# Reading a nanobody interface, substitution by substitution

Our target is a bacterial DUF86 domain-containing protein: MQPEERDPAYLWDMLIVARSVVEFTHDITRDAFLSDNRDAEIIRLAVERKLEILGEAARRVSPHFRETHPEIPRAQIIGLRNLISHEYDRVDHERIYAIAREEAPQLIALLEPLIPPLPPTEDD

Our starting binder is a nanobody, numbered sequentially along its chain: EVQLVESGGGLVQPGRSLTLSCAASGFTVRAANMGWYRQAPGKQRELVAAINVVSTNYADSVKGRFTISRDNAKNSIYLQMNSLRPEDTALYYCAAKPLFSEDVYWGQGTQVTVSS

Every complex we discuss is a computed model, and every binding outcome is a prediction drawn from such models, not a measurement.

## Step 1: Thr28→Phe and Phe100→Tyr

We begin with Thr28→Phe in the binder's CDR1 loop and Phe100→Tyr in CDR3. Predicted binding is greatly reduced, so the starting design remains our reference, the best design so far.

Thr28 originally rests against target Glu71, while Phe100 nestles among target residues including Ile77, Leu80, Ile99 and Leu107. A hydroxyl may be unwelcome in such greasy surroundings, but the variant cannot be placed reliably, and either substitution could be responsible.

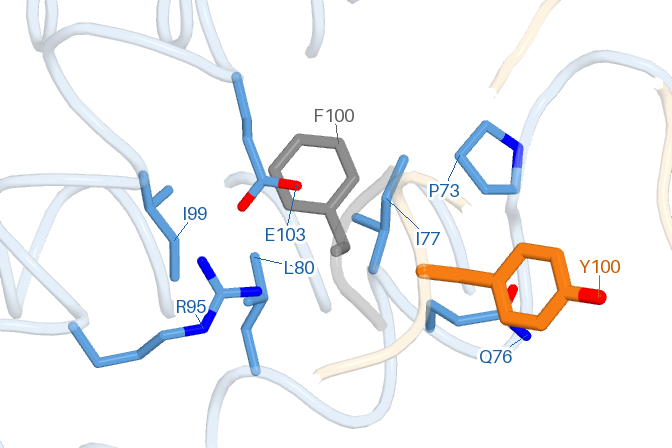
Phe100→Tyr overlaid on the reference pose near target Ile77, Leu80 and Ile99, with the old side chain gray, the new one orange and target residues blue. Dashes in these pictures mark polar contacts in a single prediction; the text goes by what most predictions agree on, which may be fewer bonds.

## Step 2: Arg30→Val and Leu99→Ser

Next come Arg30→Val in CDR1 and Leu99→Ser in CDR3. The pair is predicted to diminish binding sharply.

In the reference, Arg30 lies against target Glu71 and Leu110, and Leu99 against target Glu103 and Gln106. Both replacements are shorter and plausibly leave those surfaces uncovered, though we have no dependable complex to inspect.

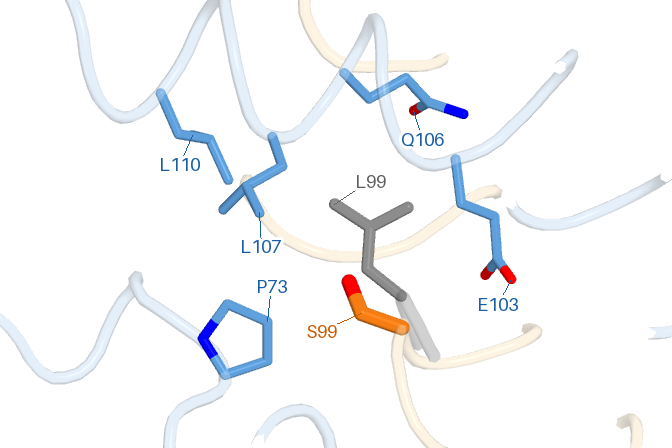
Leu99→Ser overlaid on the reference pose, with target Pro73, Glu103 and Gln106.

## Step 3: Ala31→His and Phe100→Asn

What about Ala31→His in CDR1 with Phe100→Asn? Predicted binding is severely reduced.

Ala31 only grazes target Glu71 and Leu110, whereas Phe100 is extensively engaged. No convincing pose emerges, but a small polar amide seems a poor substitute for a ring in a hydrophobic pocket. The histidine may contribute too.

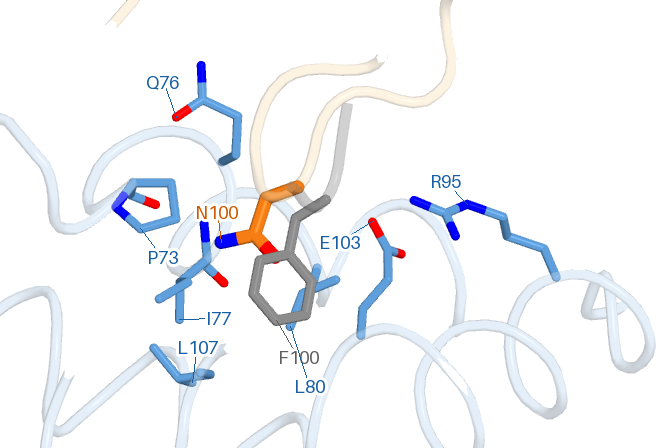
Phe100→Asn on the reference pose, among target Ile77, Leu80 and Leu107.

## Step 4: Asn33→Pro and Phe100→Tyr

Now Phe100→Tyr returns, accompanied by Asn33→Pro in CDR1. The result is a large reduction in predicted binding.

Asn33 hydrogen-bonds to target Gln106. Proline lacks that side-chain amide and also constrains the backbone. With the variant's placement uncertain, we cannot separate these effects from that of the tyrosine hydroxyl.

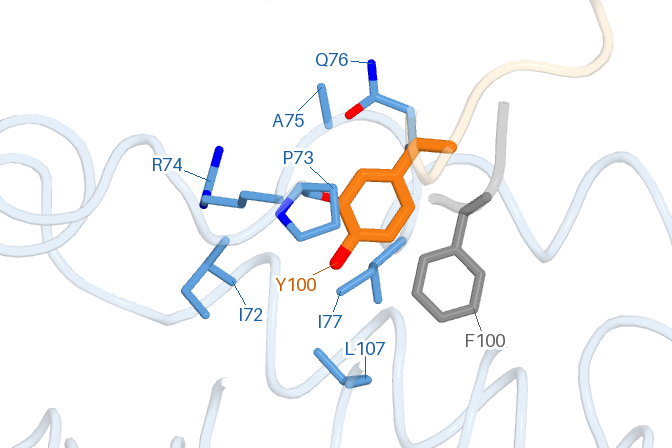
Phe100→Tyr superimposed on the reference pose, beside target Pro73, Gln76 and Ile77.

## Step 5: Asn52→Tyr and Ser101→Asp

Here we have Asn52→Tyr in CDR2 and Ser101→Asp in CDR3. Together they are predicted to diminish binding greatly.

Asn52 leans on target Gln106, and Ser101 has a backbone hydrogen bond with target Arg95. You might expect aspartate to suit that arginine, yet the model settles on no trustworthy arrangement. The new charge or the tyrosine's bulk may disturb the fit.

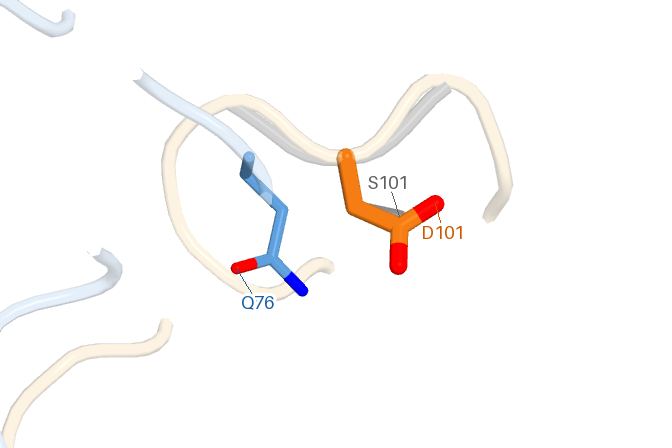
Ser101→Asp, shown with target Gln76.

## Step 6: Asn33→Thr and Asn52→Gln

This step exchanges two binder asparagines, Asn33→Thr and Asn52→Gln. Predicted binding is reduced.

Gln52 still meets target Gln106, but Thr33 hardly reaches it, and the hydrogen bond disappears. Binder Val54 loses Gln106 as well, while binder Leu99 gains target Pro73 and Leu107. The looser hold around Gln106 apparently outweighs those gains.

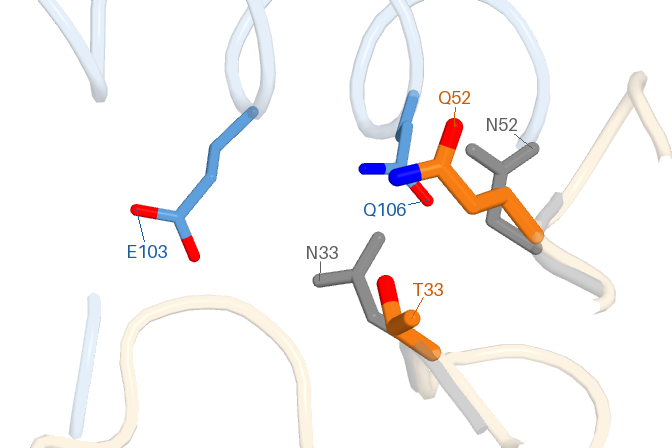
Asn33→Thr and Asn52→Gln beside target Glu103 and Gln106.

## Step 7: Pro98→Ile and Glu102→Gln

Both substitutions now fall in CDR3: Pro98→Ile and Glu102→Gln. Predicted binding is improved, and we carry both into a new reference.

Pro98 merely brushes target Glu103, whereas Ile98 settles against target Gln76. Gln102 gives up glutamate's salt bridge with target Arg95 and its contact with target Leu83, but stays against the arginine. Target Pro73 passes from binder Phe100 to Leu99, and Phe100 reaches target Leu54. Removing proline may let the loop seat better, although neither substitution is tested alone.

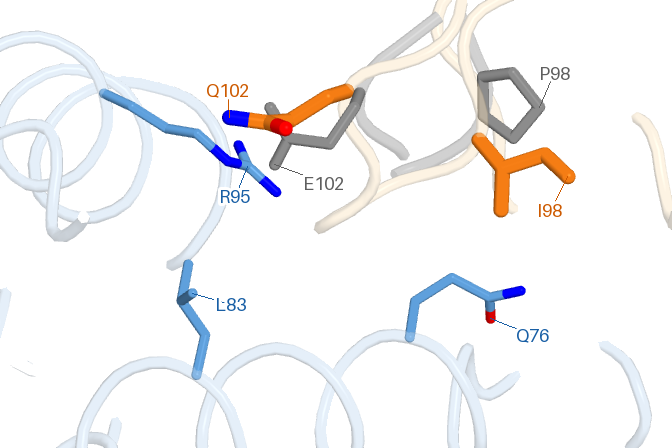
Pro98→Ile and Glu102→Gln, with target Gln76, Leu83 and Arg95.

## Step 8: Asn33→Leu

Consider Asn33→Leu by itself. It is predicted to diminish binding.

Leucine is roughly asparagine's size, but it loses the hydrogen bond to target Gln106 and finds no stable contact instead. A new hydrogen bond from binder Thr28 to the backbone of target Pro70 does not compensate. Because this change is isolated, it is good evidence that the amide matters here.

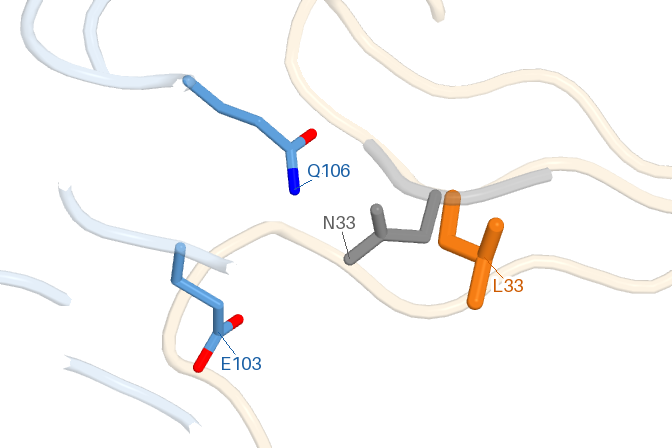
Asn33→Leu near target Glu103 and Gln106.

## Step 9: Arg30→Tyr and Ile98→Pro

Arg30→Tyr arrives with Ile98→Pro, which restores the original proline. Predicted binding is strongly reduced, so Ile98 stays.

At stake are Arg30's contacts with target Glu71 and Leu110, and Ile98's with target Gln76. This variant has no reliable pose. Since the starting design does dock with proline, we might suspect the tyrosine, or the combination.

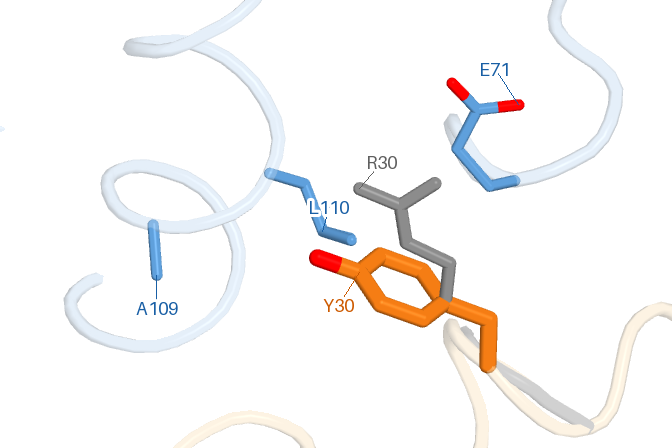
Arg30→Tyr overlaid on the reference pose, near target Glu71, Ala109 and Leu110.

## Step 10: Val53→Lys and Leu99→Tyr

Now take Val53→Lys in CDR2 with Leu99→Tyr. We see a large reduction in predicted binding.

Lys53 still touches target Gln106, but loses valine's backbone hydrogen bond to it and the contact with target Leu110. Tyr99 keeps target Glu103 and Gln106 while losing Pro73. Binder Asn33 also loses its bond to Gln106. Despite new contacts elsewhere, the larger side chains seem to push the binder out of register with this helix.

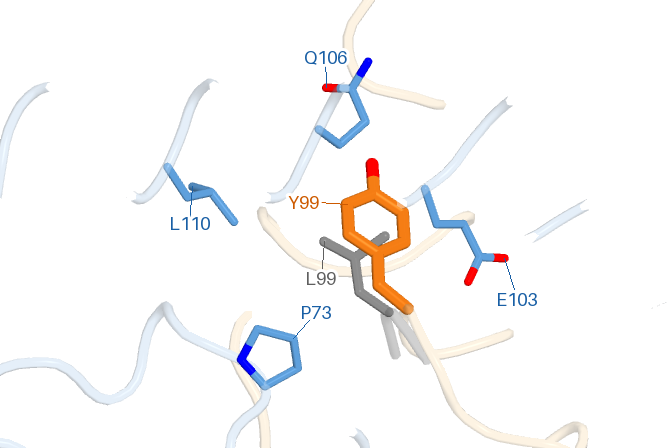
Leu99→Tyr among target Pro73, Glu103, Gln106 and Leu110.

## Step 11: Lys97→Arg

Lys97→Arg exchanges one positive CDR3 residue for another. It is predicted to boost binding, and it joins the reference.

Going into this step, Lys97 forms a salt bridge with target Glu103. Arginine instead lies against target Arg95, despite their like charges. Meanwhile, binder Asn33 gains a hydrogen bond to Glu103, Ser101 meets target Gln76, and Phe100 trades target Leu80 for Ala104. Some contacts go, including binder Thr28's with target Glu71. Flat guanidinium groups can stack, so perhaps arginine tolerates its neighbor while freeing Glu103 for Asn33.

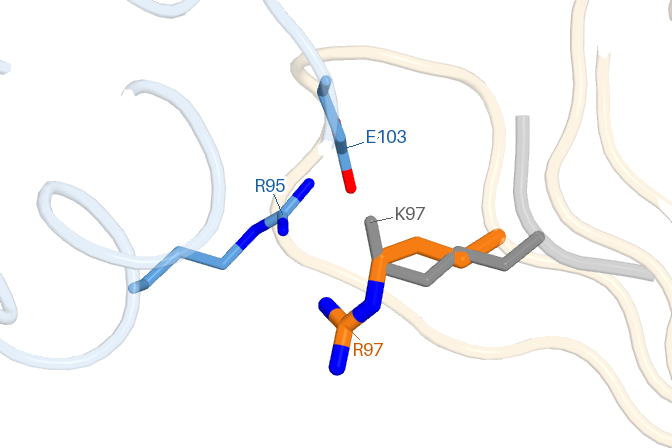
Lys97→Arg with target Arg95 and Glu103.

## Step 12: Ala31→Tyr and Asn52→Tyr

Two rings enter the binder through Ala31→Tyr and Asn52→Tyr. Predicted binding is greatly reduced.

Tyr31 keeps alanine's contact with target Glu71 and adds Leu110, but Tyr52 largely slips off target Gln106. Binder Arg30 loses Glu71, and Asn33 loses its bond to target Glu103. The added bulk appears to displace useful neighbors.

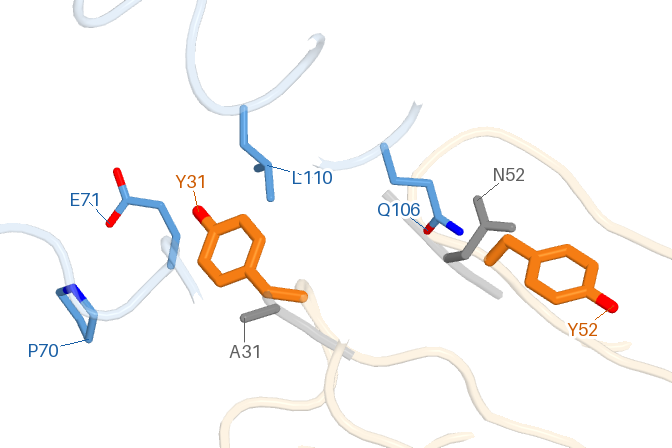
Ala31→Tyr and Asn52→Tyr, with target Pro70, Glu71, Gln106 and Leu110.

## Step 13: Val53→Tyr and Leu99→Gln

How do Val53→Tyr and Leu99→Gln fare? They are predicted to diminish binding sharply.

Tyr53 preserves valine's contacts and adds target Ala109. Gln99 loses target Pro73 but hydrogen-bonds to Gln106. Binder Phe100 shifts from target Leu54 and Ala104 toward Pro73 and Leu80. That ring may be seated less well, but the contacts do not really explain so large a drop.

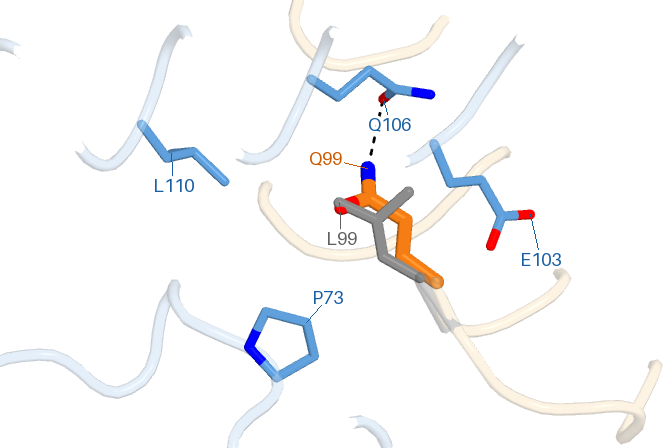
Leu99→Gln beside target Pro73, Glu103 and Gln106.

## Step 14: Arg30→Tyr and Gln102→Arg

We turn to Arg30→Tyr with Gln102→Arg. Predicted binding is reduced by a wide margin.

Tyr30 retains target Glu71 and adds Leu110, and binder position 102 touches target Leu83 before and after. Elsewhere, Phe100 loses target Ala104 and Ser101 loses target Gln76. Charge offers a possible explanation: the pair removes a positive group near acidic Glu71 and adds one in the neighborhood of target Arg95.

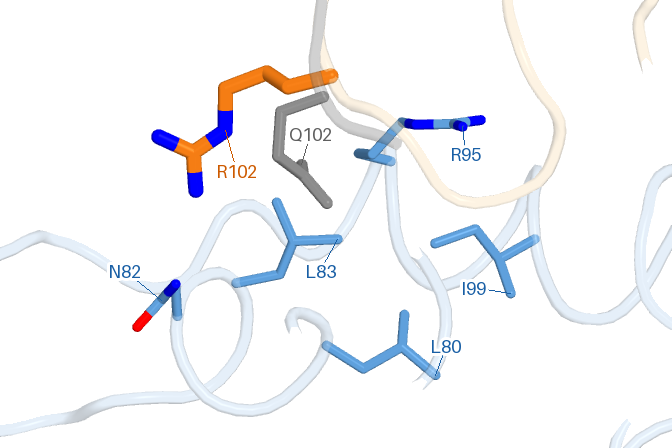
Gln102→Arg near target Leu80, Leu83 and Arg95.

## Step 15: Arg30→Tyr and Arg97→Lys

This time Arg30→Tyr accompanies the reversal Arg97→Lys. Predicted binding is heavily reduced, and both arginines stay.

Tyr30 touches target Leu110 instead of Glu71. Lys97 recovers its salt bridge with target Glu103, while binder Asn33 loses its bond to that residue. This fits our idea that the two compete for Glu103, though the tyrosine may share the cost.

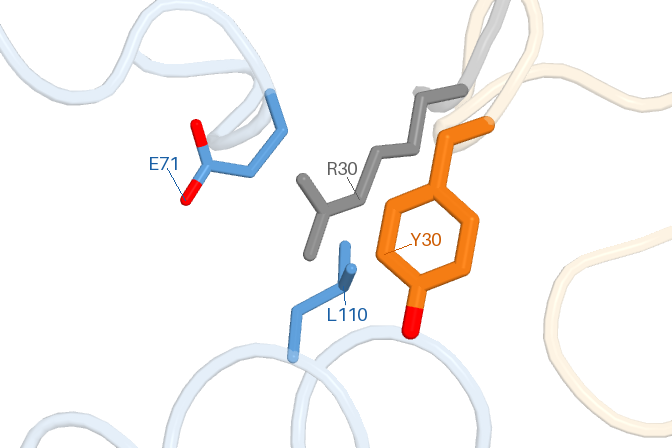
Arg30→Tyr with target Glu71 and Leu110.

## Step 16: Ala31→Gly and Ser101→Gly

Ala31→Gly and Ser101→Gly remove two small binder side chains. The pair is predicted to boost binding, and both glycines enter the reference.

Gly31 only skims target Glu71, where alanine makes firmer contact. Gly101 loses target Gln76 but keeps the backbone hydrogen bond with target Arg95, and binder Thr28 regains Glu71. Contacts alone hardly account for the gain. Glycine may ease crowding or allow a more comfortable backbone shape in either loop.

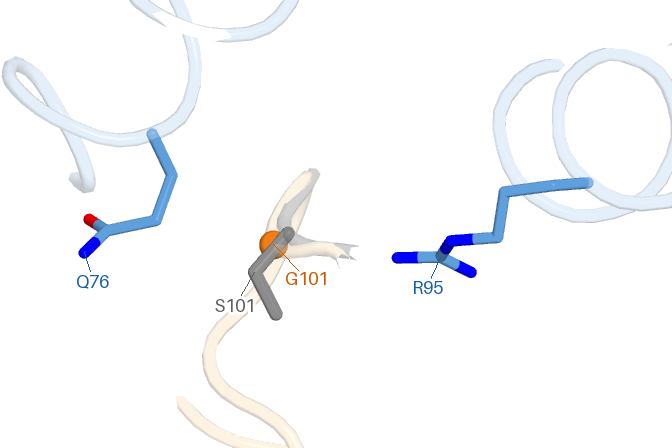
Ser101→Gly beside target Gln76 and Arg95.

## Step 17: Leu99→Asn and Phe100→Leu

Now adjacent CDR3 residues change, Leu99→Asn and Phe100→Leu. Predicted binding is severely reduced.

In the reference, Leu99 covers target Pro73, Glu103 and Gln106, while Phe100 reaches target Leu54, Ile77, Ile99, Ala104 and Leu107. The variant finds no credible placement. Leucine may underfill the pocket, and asparagine takes away hydrophobic surface beside it.

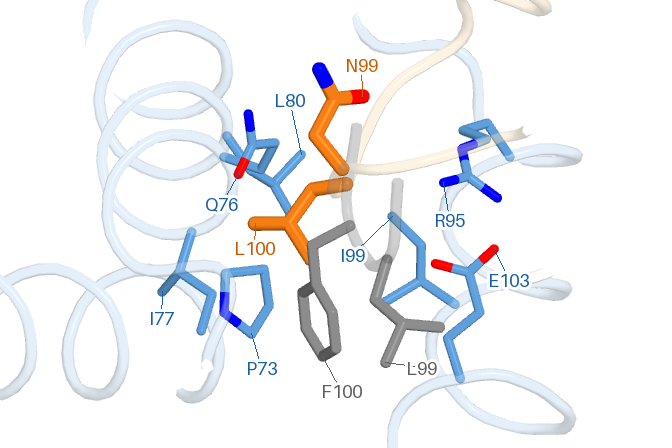
Leu99→Asn and Phe100→Leu on the reference pose, with target Pro73, Ile77, Ile99 and Glu103.

## Step 18: Arg97→Gln and Phe100→Ser

Here Arg97→Gln is paired with Phe100→Ser. The combination is predicted to diminish binding greatly, and the reference stands.

Glutamine replaces the arginine lying against target Arg95, and serine is far too small to span the ring's pocket. The modeled pose is unreliable, so an emptied pocket remains only a likely explanation.

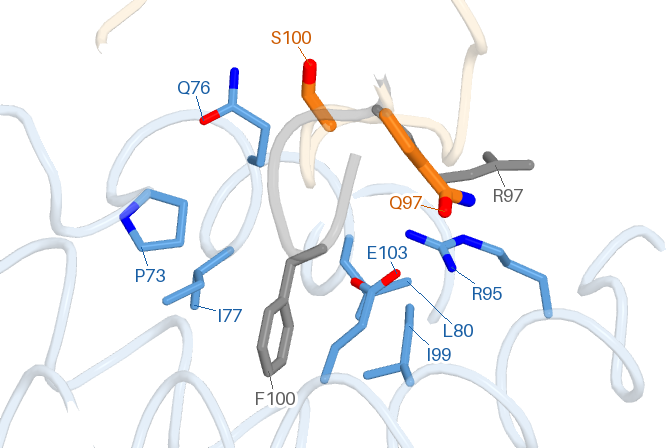
Arg97→Gln and Phe100→Ser on the reference pose, with target Ile77, Arg95, Ile99 and Glu103.

## The design with Ala31→Gly, Lys97→Arg, Pro98→Ile, Ser101→Gly and Glu102→Gln

Our best design overall is the reference from step 16: EVQLVESGGGLVQPGRSLTLSCAASGFTVRGANMGWYRQAPGKQRELVAAINVVSTNYADSVKGRFTISRDNAKNSIYLQMNSLRPEDTALYYCAARILFGQDVYWGQGTQVTVSS

With these five substitutions, predicted binding is greatly improved over the start, and the interface is modeled with confidence.

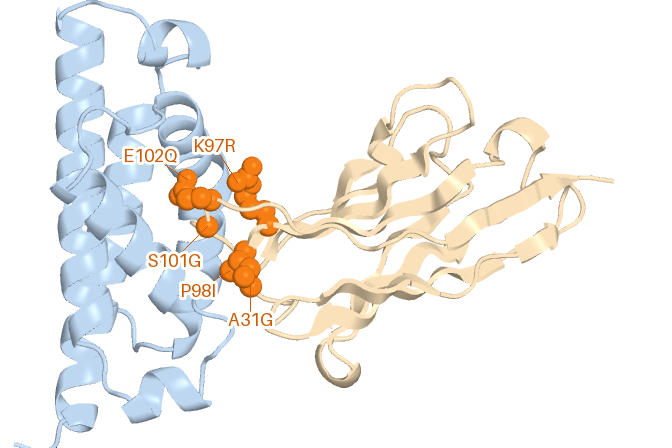
The whole final complex, with the target pale blue, the binder pale orange and side chains that differ from the start as orange spheres.

So what does this target want? The predictions favor phenylalanine at binder position 100, in the helical pocket lined by target Leu54, Ile77, Ile99, Ala104 and Leu107, with binder Leu99 alongside. Every variant replacing either residue fares much worse, although each also carries a second substitution.

Around target Gln106, they favor compact binder residues: Asn33 hydrogen-bonding to both Glu103 and Gln106, Asn52 and Val54 lying close, and Val53 supplying a backbone hydrogen bond and hydrophobic contact with target Leu110. At target Glu71, they favor keeping binder Thr28 and the positive Arg30, which forms a salt bridge there in the final model.

In the rest of CDR3, arginine is preferred to lysine at 97, the one gain traced to a single substitution. Ile98 with Gln102 is favored as a pair, as is Gly101 with CDR1's Gly31.

Finally, the predictions argue against polar replacements at binder positions 99 and 100, losing the amide at 33, and bulky rings at 30, 31, 52 or 53. On this surface, they favor preserving the fit of the loops over adding contacts with larger side chains.